The binder covered a largely nonpolar surface of its target, where leucines, methionines and valines from helices, strands and loops lay alongside several charged side chains. That target was a T6SS immunity protein Tdi1 C-terminal domain-containing protein from Promicromonosporaceae, possibly represented here by one domain, and the binder was an 82-residue minibinder. All structures and binding effects described here were computed, not measured.

Target sequence: MEHLRPFAPRAFQYGLAAWSWLDLAGRTPRFATVFGDVLLESLEGWWFLDTVEGTLELRWPTAVELTAELDSAEGRQDLLLEDLVLEAAALGVSPGPDEVLTFMPHPVLGGRLSAASAVAVRLELALRMTGELHRQALTPAASPLLLGHSLQHAALHAR

Starting binder: MSEEEREEHNKIADAAIKILREKKEEGISFLDALDEIEEKYGDNDLARSYLKLFMGNAAYFLKPYDFAIKFIEEQKEFYNEQ

Predicted complex (target, then binder):
């Protein structure tokens, strides 16, 4: 199963607009994981956008280190969520060519990080939804679209 | 994106927005409005993605109609501007 998938630049452009609060300047999206996290290239190296945690980290100085980590047992488990990908596939959930998997309800809202929660959706819509959910979770007093998420958000981040 | 794909997206987006606006005005529950979209358009890949995202998170939306309509309108604008 291919773990890193390229998508049209416009799909990333449409989806990552919802993540602009992280400041993506100078970072070019190149691949998405099966669960819709994004690998971005910059002059400093390779960045990982974690859509579950809502974080952007510079993790690799070159593609060599990126490949080595993602081929490791720890990288496959921790970054690629390989066990969840395989379990979702066993339940009949796999993404189509323009799709990724995501969790519903999303973990930022208190949803479970489990294969039973996985759904296949278009990459750009998954990125737009998760970016908006994380943005609102960071400012719950000013974010009238979500209920009860601040306590679930705090518990998720404390772990 | 091909012109055919953009036209299909616009058709589905416009239909979904129309249903959402009508059902909101009628006071129908948001989930019942989504059921109508599913009945009419549930075989379409774009509509399925919208439905999964809205149904999956609906319990956490304070203004679910407004959220959904804005979400679809913004995506439609992105597709048409590019």
């Amino acid at each position: 199963m291919e773990h890193l998938r390229p998508f049209a630049p416009r799909a990333f452009q449409y989806g990552l607009a919802a993540w602009s609060w992280l400041d993506l300047a100078g970072r070019t999206p190149r691949f998405a994981t099966v669960f819709g996290d994004v690998l971005l290239e910059s002059l400093e190296g390779w960045w990982f956008l974690d859509t579950v945690e809502g974080t952007l980290e510079l993790r690799w100085p070159t593609a060599v280190e990126l490949t080595a980590e993602l081929d490791s047992a720890e990288g496959r488990q921790d970054l690629l969520l390989e066990d969840l990908v395989l379990e979702a596939a066993a339940l009949g959930v796999s993404p189509g060519p323009d799709e990724v998997l995501t969790f519903m309800p999303h973990p930022v809202l208190g949803g479970r990080l489990s294969a039973a929660s996985a759904v296949a959706v278009r990459l750009e819509l998954a990125l737009r939804m998760t970016g908006e959910l994380h943005r609102q979770a960071l400012t719950p007093a000013a974010s009238p679209l979500l209920l009860g998420h601040s306590l679930q958000h705090a518990a998720l981040h404390a772990r | 994106m091909s012109e055919e794909e953009r036209e299909e997206h616009n058709k589905i987006a416009d239909a979904a927005i129309k249903i959402l606006r009508e059902k909101k005005e009628e006071g129908i529950s948001f989930l019942d409005a989504l059921d109508e979209i599913e009945e009419k358009y549930g075989d379409n890949d774009l509509a399925r993605s919208y439905l999964k995202l809205f149904m999956g998170n609906a319990a956490y939306f304070l203004k679910p109609y407004d959220f959904a309509i804005k979400f679809i309108e913004e995506q439609k604008e992105f597709y048409n501007e590019q």

Each variant made one change to the incumbent, the best design up to that point.

## Variant 1: Y60F

Binder Y60, in helix 3, lay against target P105 and L109 and hydrogen-bonded to the backbones of L109 and L147. Removing its hydroxyl was predicted to be damaging. Phenylalanine touched target L109 and L147 but made neither hydrogen bond, which may explain the setback.

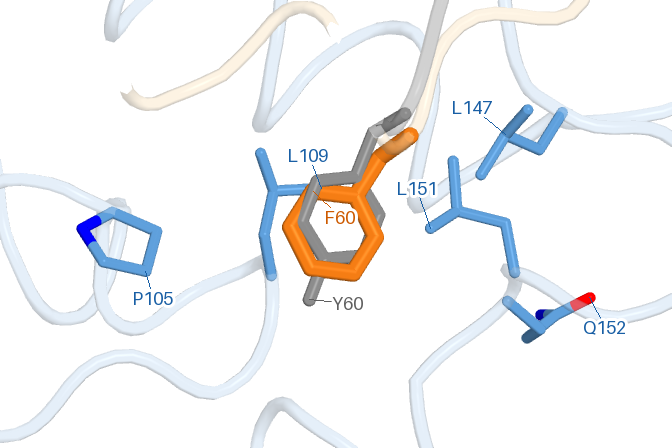
Y60F near target P105, L109 and L147, with the old side chain gray, the new one orange and target residues blue. These views use one predicted model apiece and draw its polar contacts as dashes; a bond that most other predictions lack is treated as absent in the text.

## Variant 2: M1Q

The binder's first residue only grazed target R10. Replacing it with glutamine was predicted to be damaging. Q1 found no lasting contact, while binder Y60 and L62 lost backbone hydrogen bonds to target L147 and L145. Those losses may have mattered, although their link to position 1 was unclear.

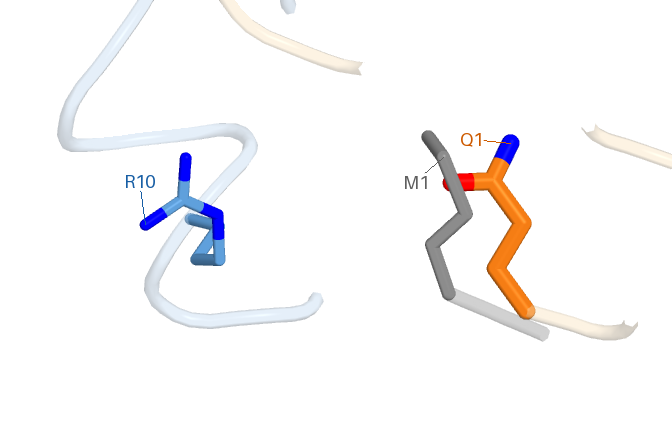
M1Q shown with target R10.

## Variant 3: F71Y

This change added a hydroxyl to binder F71, a helix 4 residue resting on target L125, R128 and M129. It was predicted to be severely damaging. The complex could not be modelled with confidence, so the new contacts were unknown. Burying a hydroxyl without a hydrogen-bond partner was one possible cause.

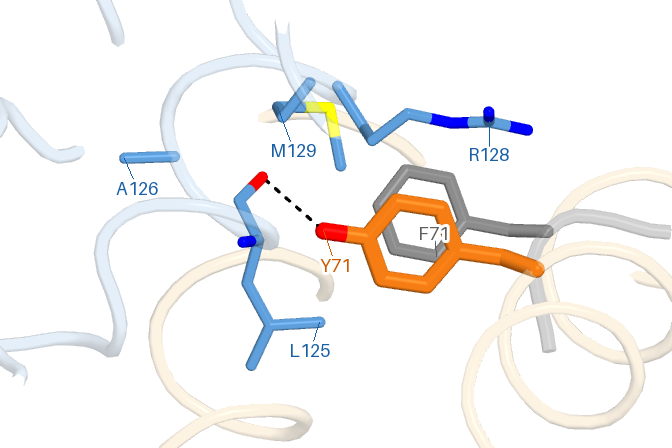
F71Y with target L125, A126, R128 and M129.

## Variant 4: N57V

Binder N57, in helix 3, touched target L109 and hydrogen-bonded to the backbone of H106. Valine here was predicted to be strongly advantageous, and this variant became the incumbent. V57 contacted target L109, M129 and L133, and binder F61 also reached L133. A compact nonpolar side chain probably suited this greasy patch well enough to outweigh the lost hydrogen bond.

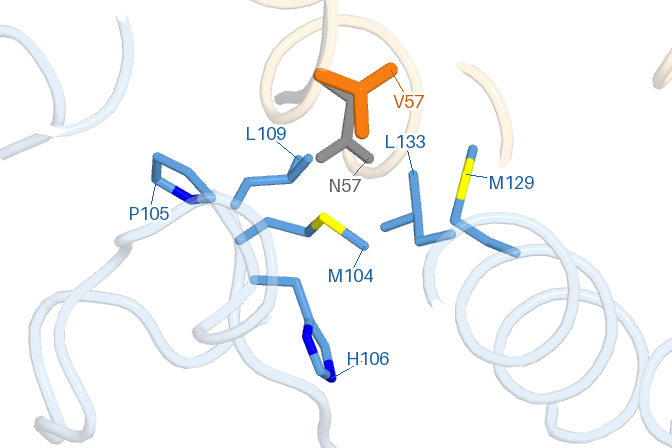
N57V among target H106, L109, M129 and L133.

## Variant 5: K52M

In helix 3, binder K52 lay across target V119 and V121 and donated a hydrogen bond to the backbone of A120. The prediction for methionine was a damaging one. It kept both valine contacts but lost the bond, and binder F67 parted from target L145. Either loss might have contributed, but the contacts did not settle the cause.

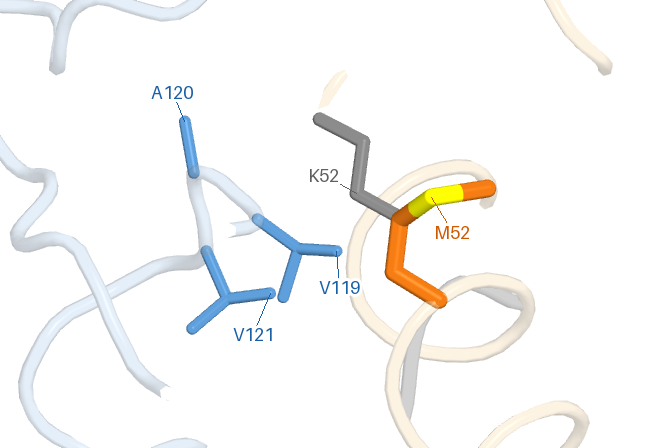
K52M beside target V119, A120 and V121.

## Variant 6: Q75H

Binder Q75, in helix 4, contacted target Y14 and L125, with a hydrogen bond from its own backbone to Y14. Histidine was predicted to be advantageous, and the new incumbent carried both N57V and Q75H. H75 preserved those interactions and added a hydrogen bond to target E124. The likely benefit was a ring able to pack against its neighbours while donating a hydrogen bond to a carboxylate.

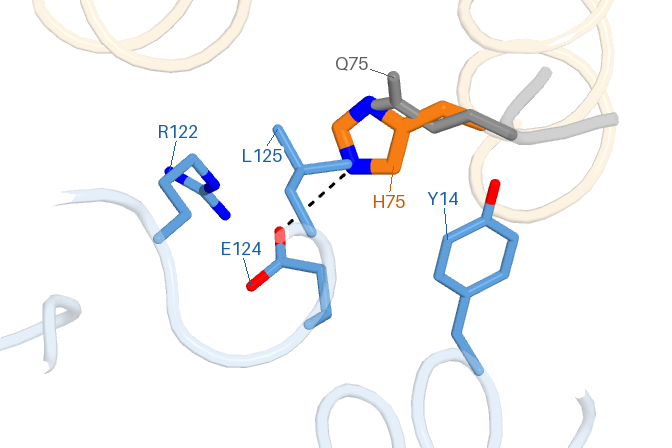
Q75H with target Y14, R122, E124 and L125.

## Variant 7: Y60F

Phenylalanine was tried again at binder position 60, where the incumbent's tyrosine now touched only target L109. This time it was predicted to be tolerated, with no clear gain, so the incumbent stayed. F60 contacted target L109 and S150. With the earlier hydrogen bonds already absent, removing the hydroxyl presumably cost little: the same change can behave differently in a different background.

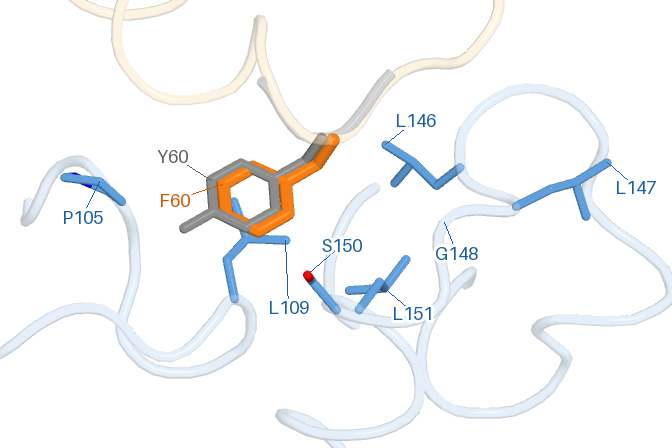
Y60F near target P105, L109, L147 and S150.

## Variant 8: V57Y

Binder V57 sat among target M104, L109, M129 and L133. Exchanging it for tyrosine was predicted to be highly damaging. Y57 made extensive contacts, including hydrogen bonds to target T102 and the F103 backbone. However, binder S49 lost its hold on target V121 and R122, and binder F61 left target L146. The bulky ring probably gained its own contacts by disturbing the wider fit.

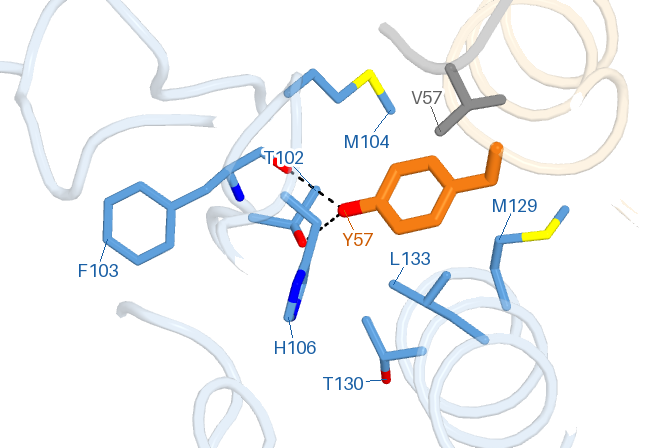
V57Y with target T102, F103, M104, M129 and L133.

## Variant 9: K70R

Binder K70, in helix 4, had no persistent partner on the target. Arginine was predicted to be neutral and was not retained. It also stayed out of steady contact, so exchanging one positive side chain for another apparently left the interface alone.

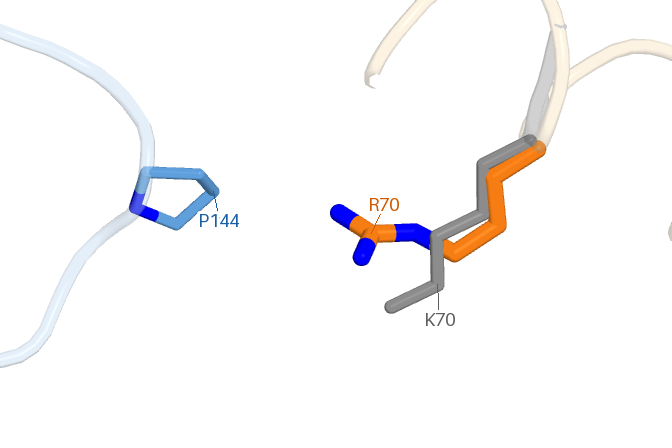
K70R shown with target P144.

## Variant 10: E81K

This change reversed the charge of binder E81, a helix 4 residue without stable target contacts. The reversal was predicted to be tolerated, leaving the incumbent in place. Lysine found no partner either, suggesting that charge mattered little here.

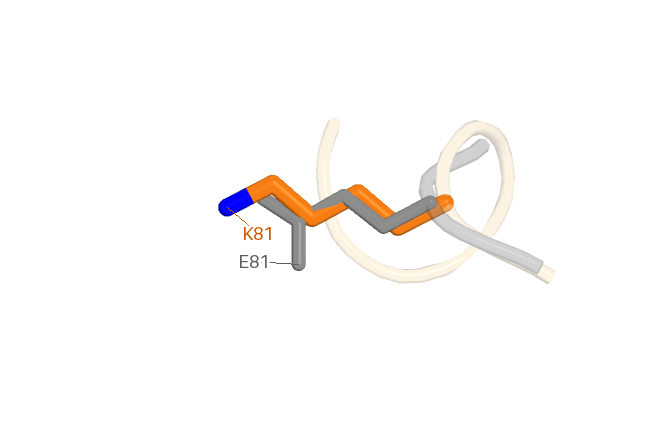
E81K, with no target residue near enough to draw.

## Variant 11: Y60W

Tryptophan replaced binder Y60, which leaned on target L109. The larger ring was predicted to be tolerated but did not displace the incumbent. W60 reached target P105 as well as L109, while binder F61 traded target L146 for L145. In this background, the position seemed to accept aromatic rings of different sizes.

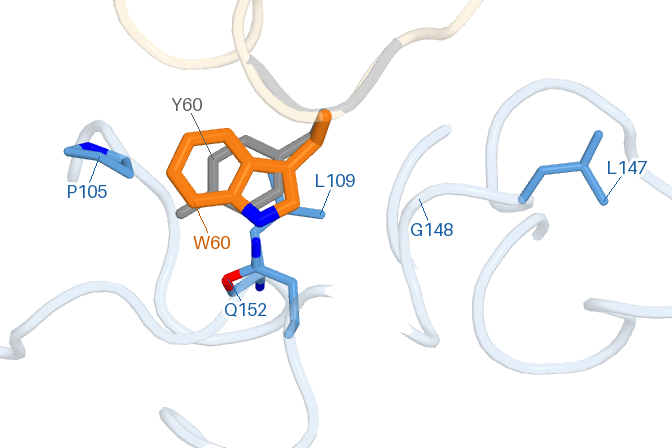
Y60W beside target P105, L109 and L147.

## Variant 12: Q82R

The binder's terminal Q82 made no sustained target contact in the incumbent. Predictions put arginine about level with it, and glutamine stayed. R82 likewise remained unengaged, a plausible reason for the indifference, although binder F67 regained contact with target L145.

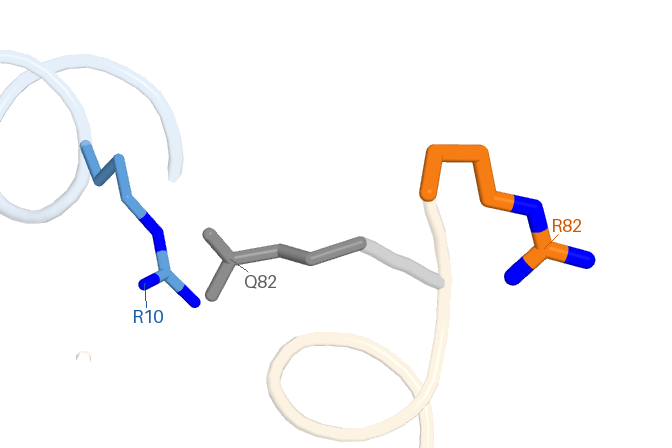
Q82R shown with target R10.

## Variant 13: V57T

Threonine put a hydroxyl in place of one methyl group of binder V57, which contacted target M104, L109, M129 and L133. A damaging effect was predicted. T57 kept the first three partners but lost L133. Because the two side chains are similar in shape, the result pointed to a cost of polarity in this patch.

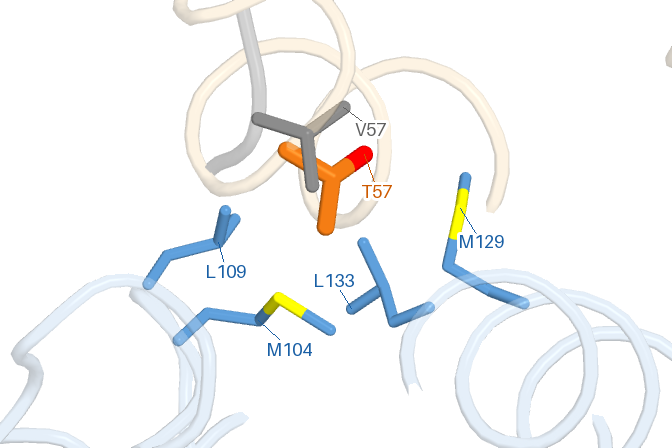
V57T among target M104, L109, M129 and L133.

## Variant 14: F78Y

Binder F78, in helix 4, rested against target R10 and Y14, its backbone hydrogen-bonded to R10. Tyrosine was predicted to be tolerated and was not carried forward. It kept those interactions and also touched target A11 and E124. These partly polar surroundings may have accommodated the hydroxyl without rewarding it.

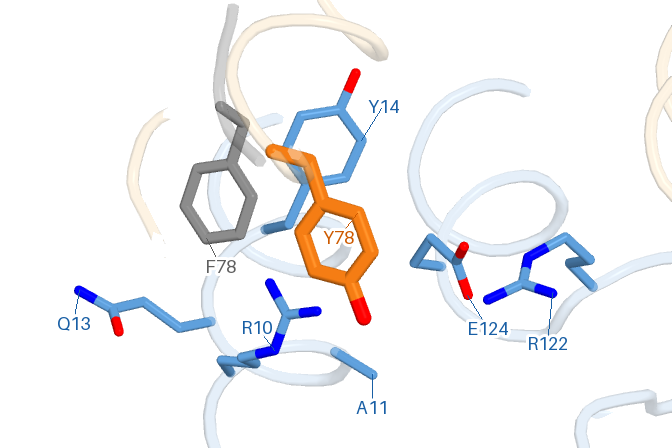
F78Y with target R10, A11, Y14 and E124.

## Variant 15: F54Y

In helix 3, binder F54 pressed against target M129. Adding a hydroxyl was predicted to be severely damaging. Y54 still touched M129, so the contacts did not explain the result. The hydroxyl may have been buried without a partner, or may have strained the binder's own core.

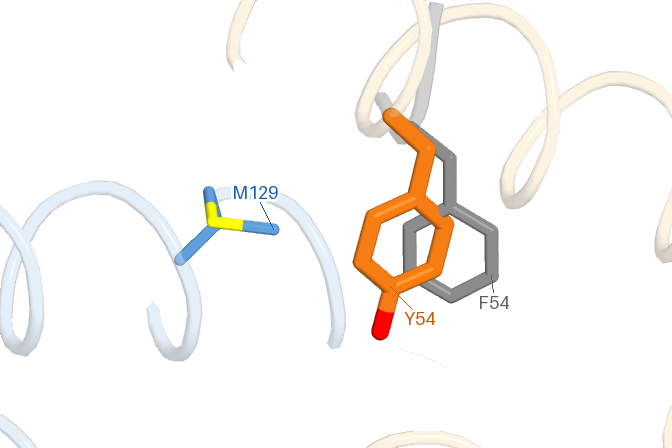
F54Y beside target M129.

## Variant 16: K52W

Tryptophan replaced binder K52, which contacted target V119 and V121 and hydrogen-bonded to the A120 backbone. The change was predicted to be tolerated, and the incumbent stood. W52 kept only V119, while binder F61 gained target L145. The lysine's hydrogen bond thus seemed dispensable. Perhaps the broad ring compensated where methionine could not, though methionine had been tried before Q75H was adopted.

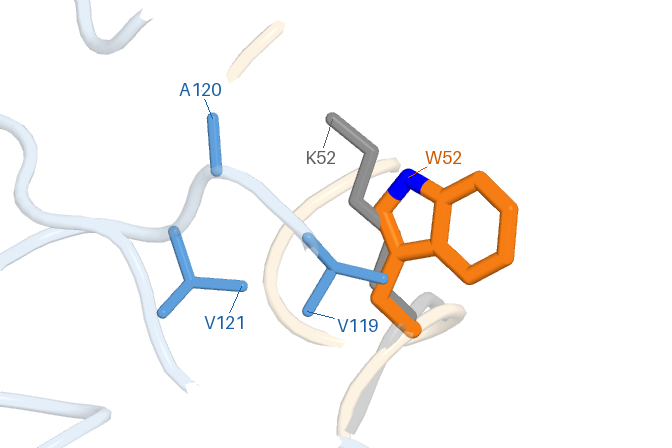
K52W beside target V119, A120 and V121.

## The final design

The best design was variant 6, whose changes, N57V and Q75H, were together predicted to be strongly advantageous over the start. Its interface was modelled with confidence.

Final binder: MSEEEREEHNKIADAAIKILREKKEEGISFLDALDEIEEKYGDNDLARSYLKLFMGVAAYFLKPYDFAIKFIEEHKEFYNEQ

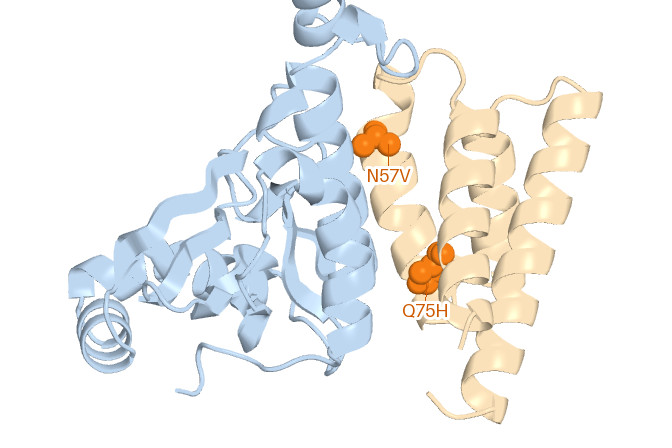
The final complex, with the target pale blue, the binder pale orange and the side chains changed by N57V and Q75H as orange spheres.

The predictions favored a nonpolar centre with polar contacts around it. Binder position 57 did best with compact, hydrophobic valine against target M104, L109, M129 and L133. Position 75 benefited from histidine, which reached target E124 while packing against Y14 and L125. Binder positions 54 and 71, both on target M129, strongly preferred phenylalanine to tyrosine. Binder S49, L53 and L62, and the salt bridge from E74 to target R128, also formed part of the modelled interface but were never varied.

In the final background, binder position 60 accepted tyrosine, phenylalanine or tryptophan, and position 52 lysine or tryptophan, while the changes at 70, 78, 81 and 82 made little difference. The predictions argued against methionine at 52, against a polar or bulky side chain at 57, and against adding hydroxyls to the rings facing target M129.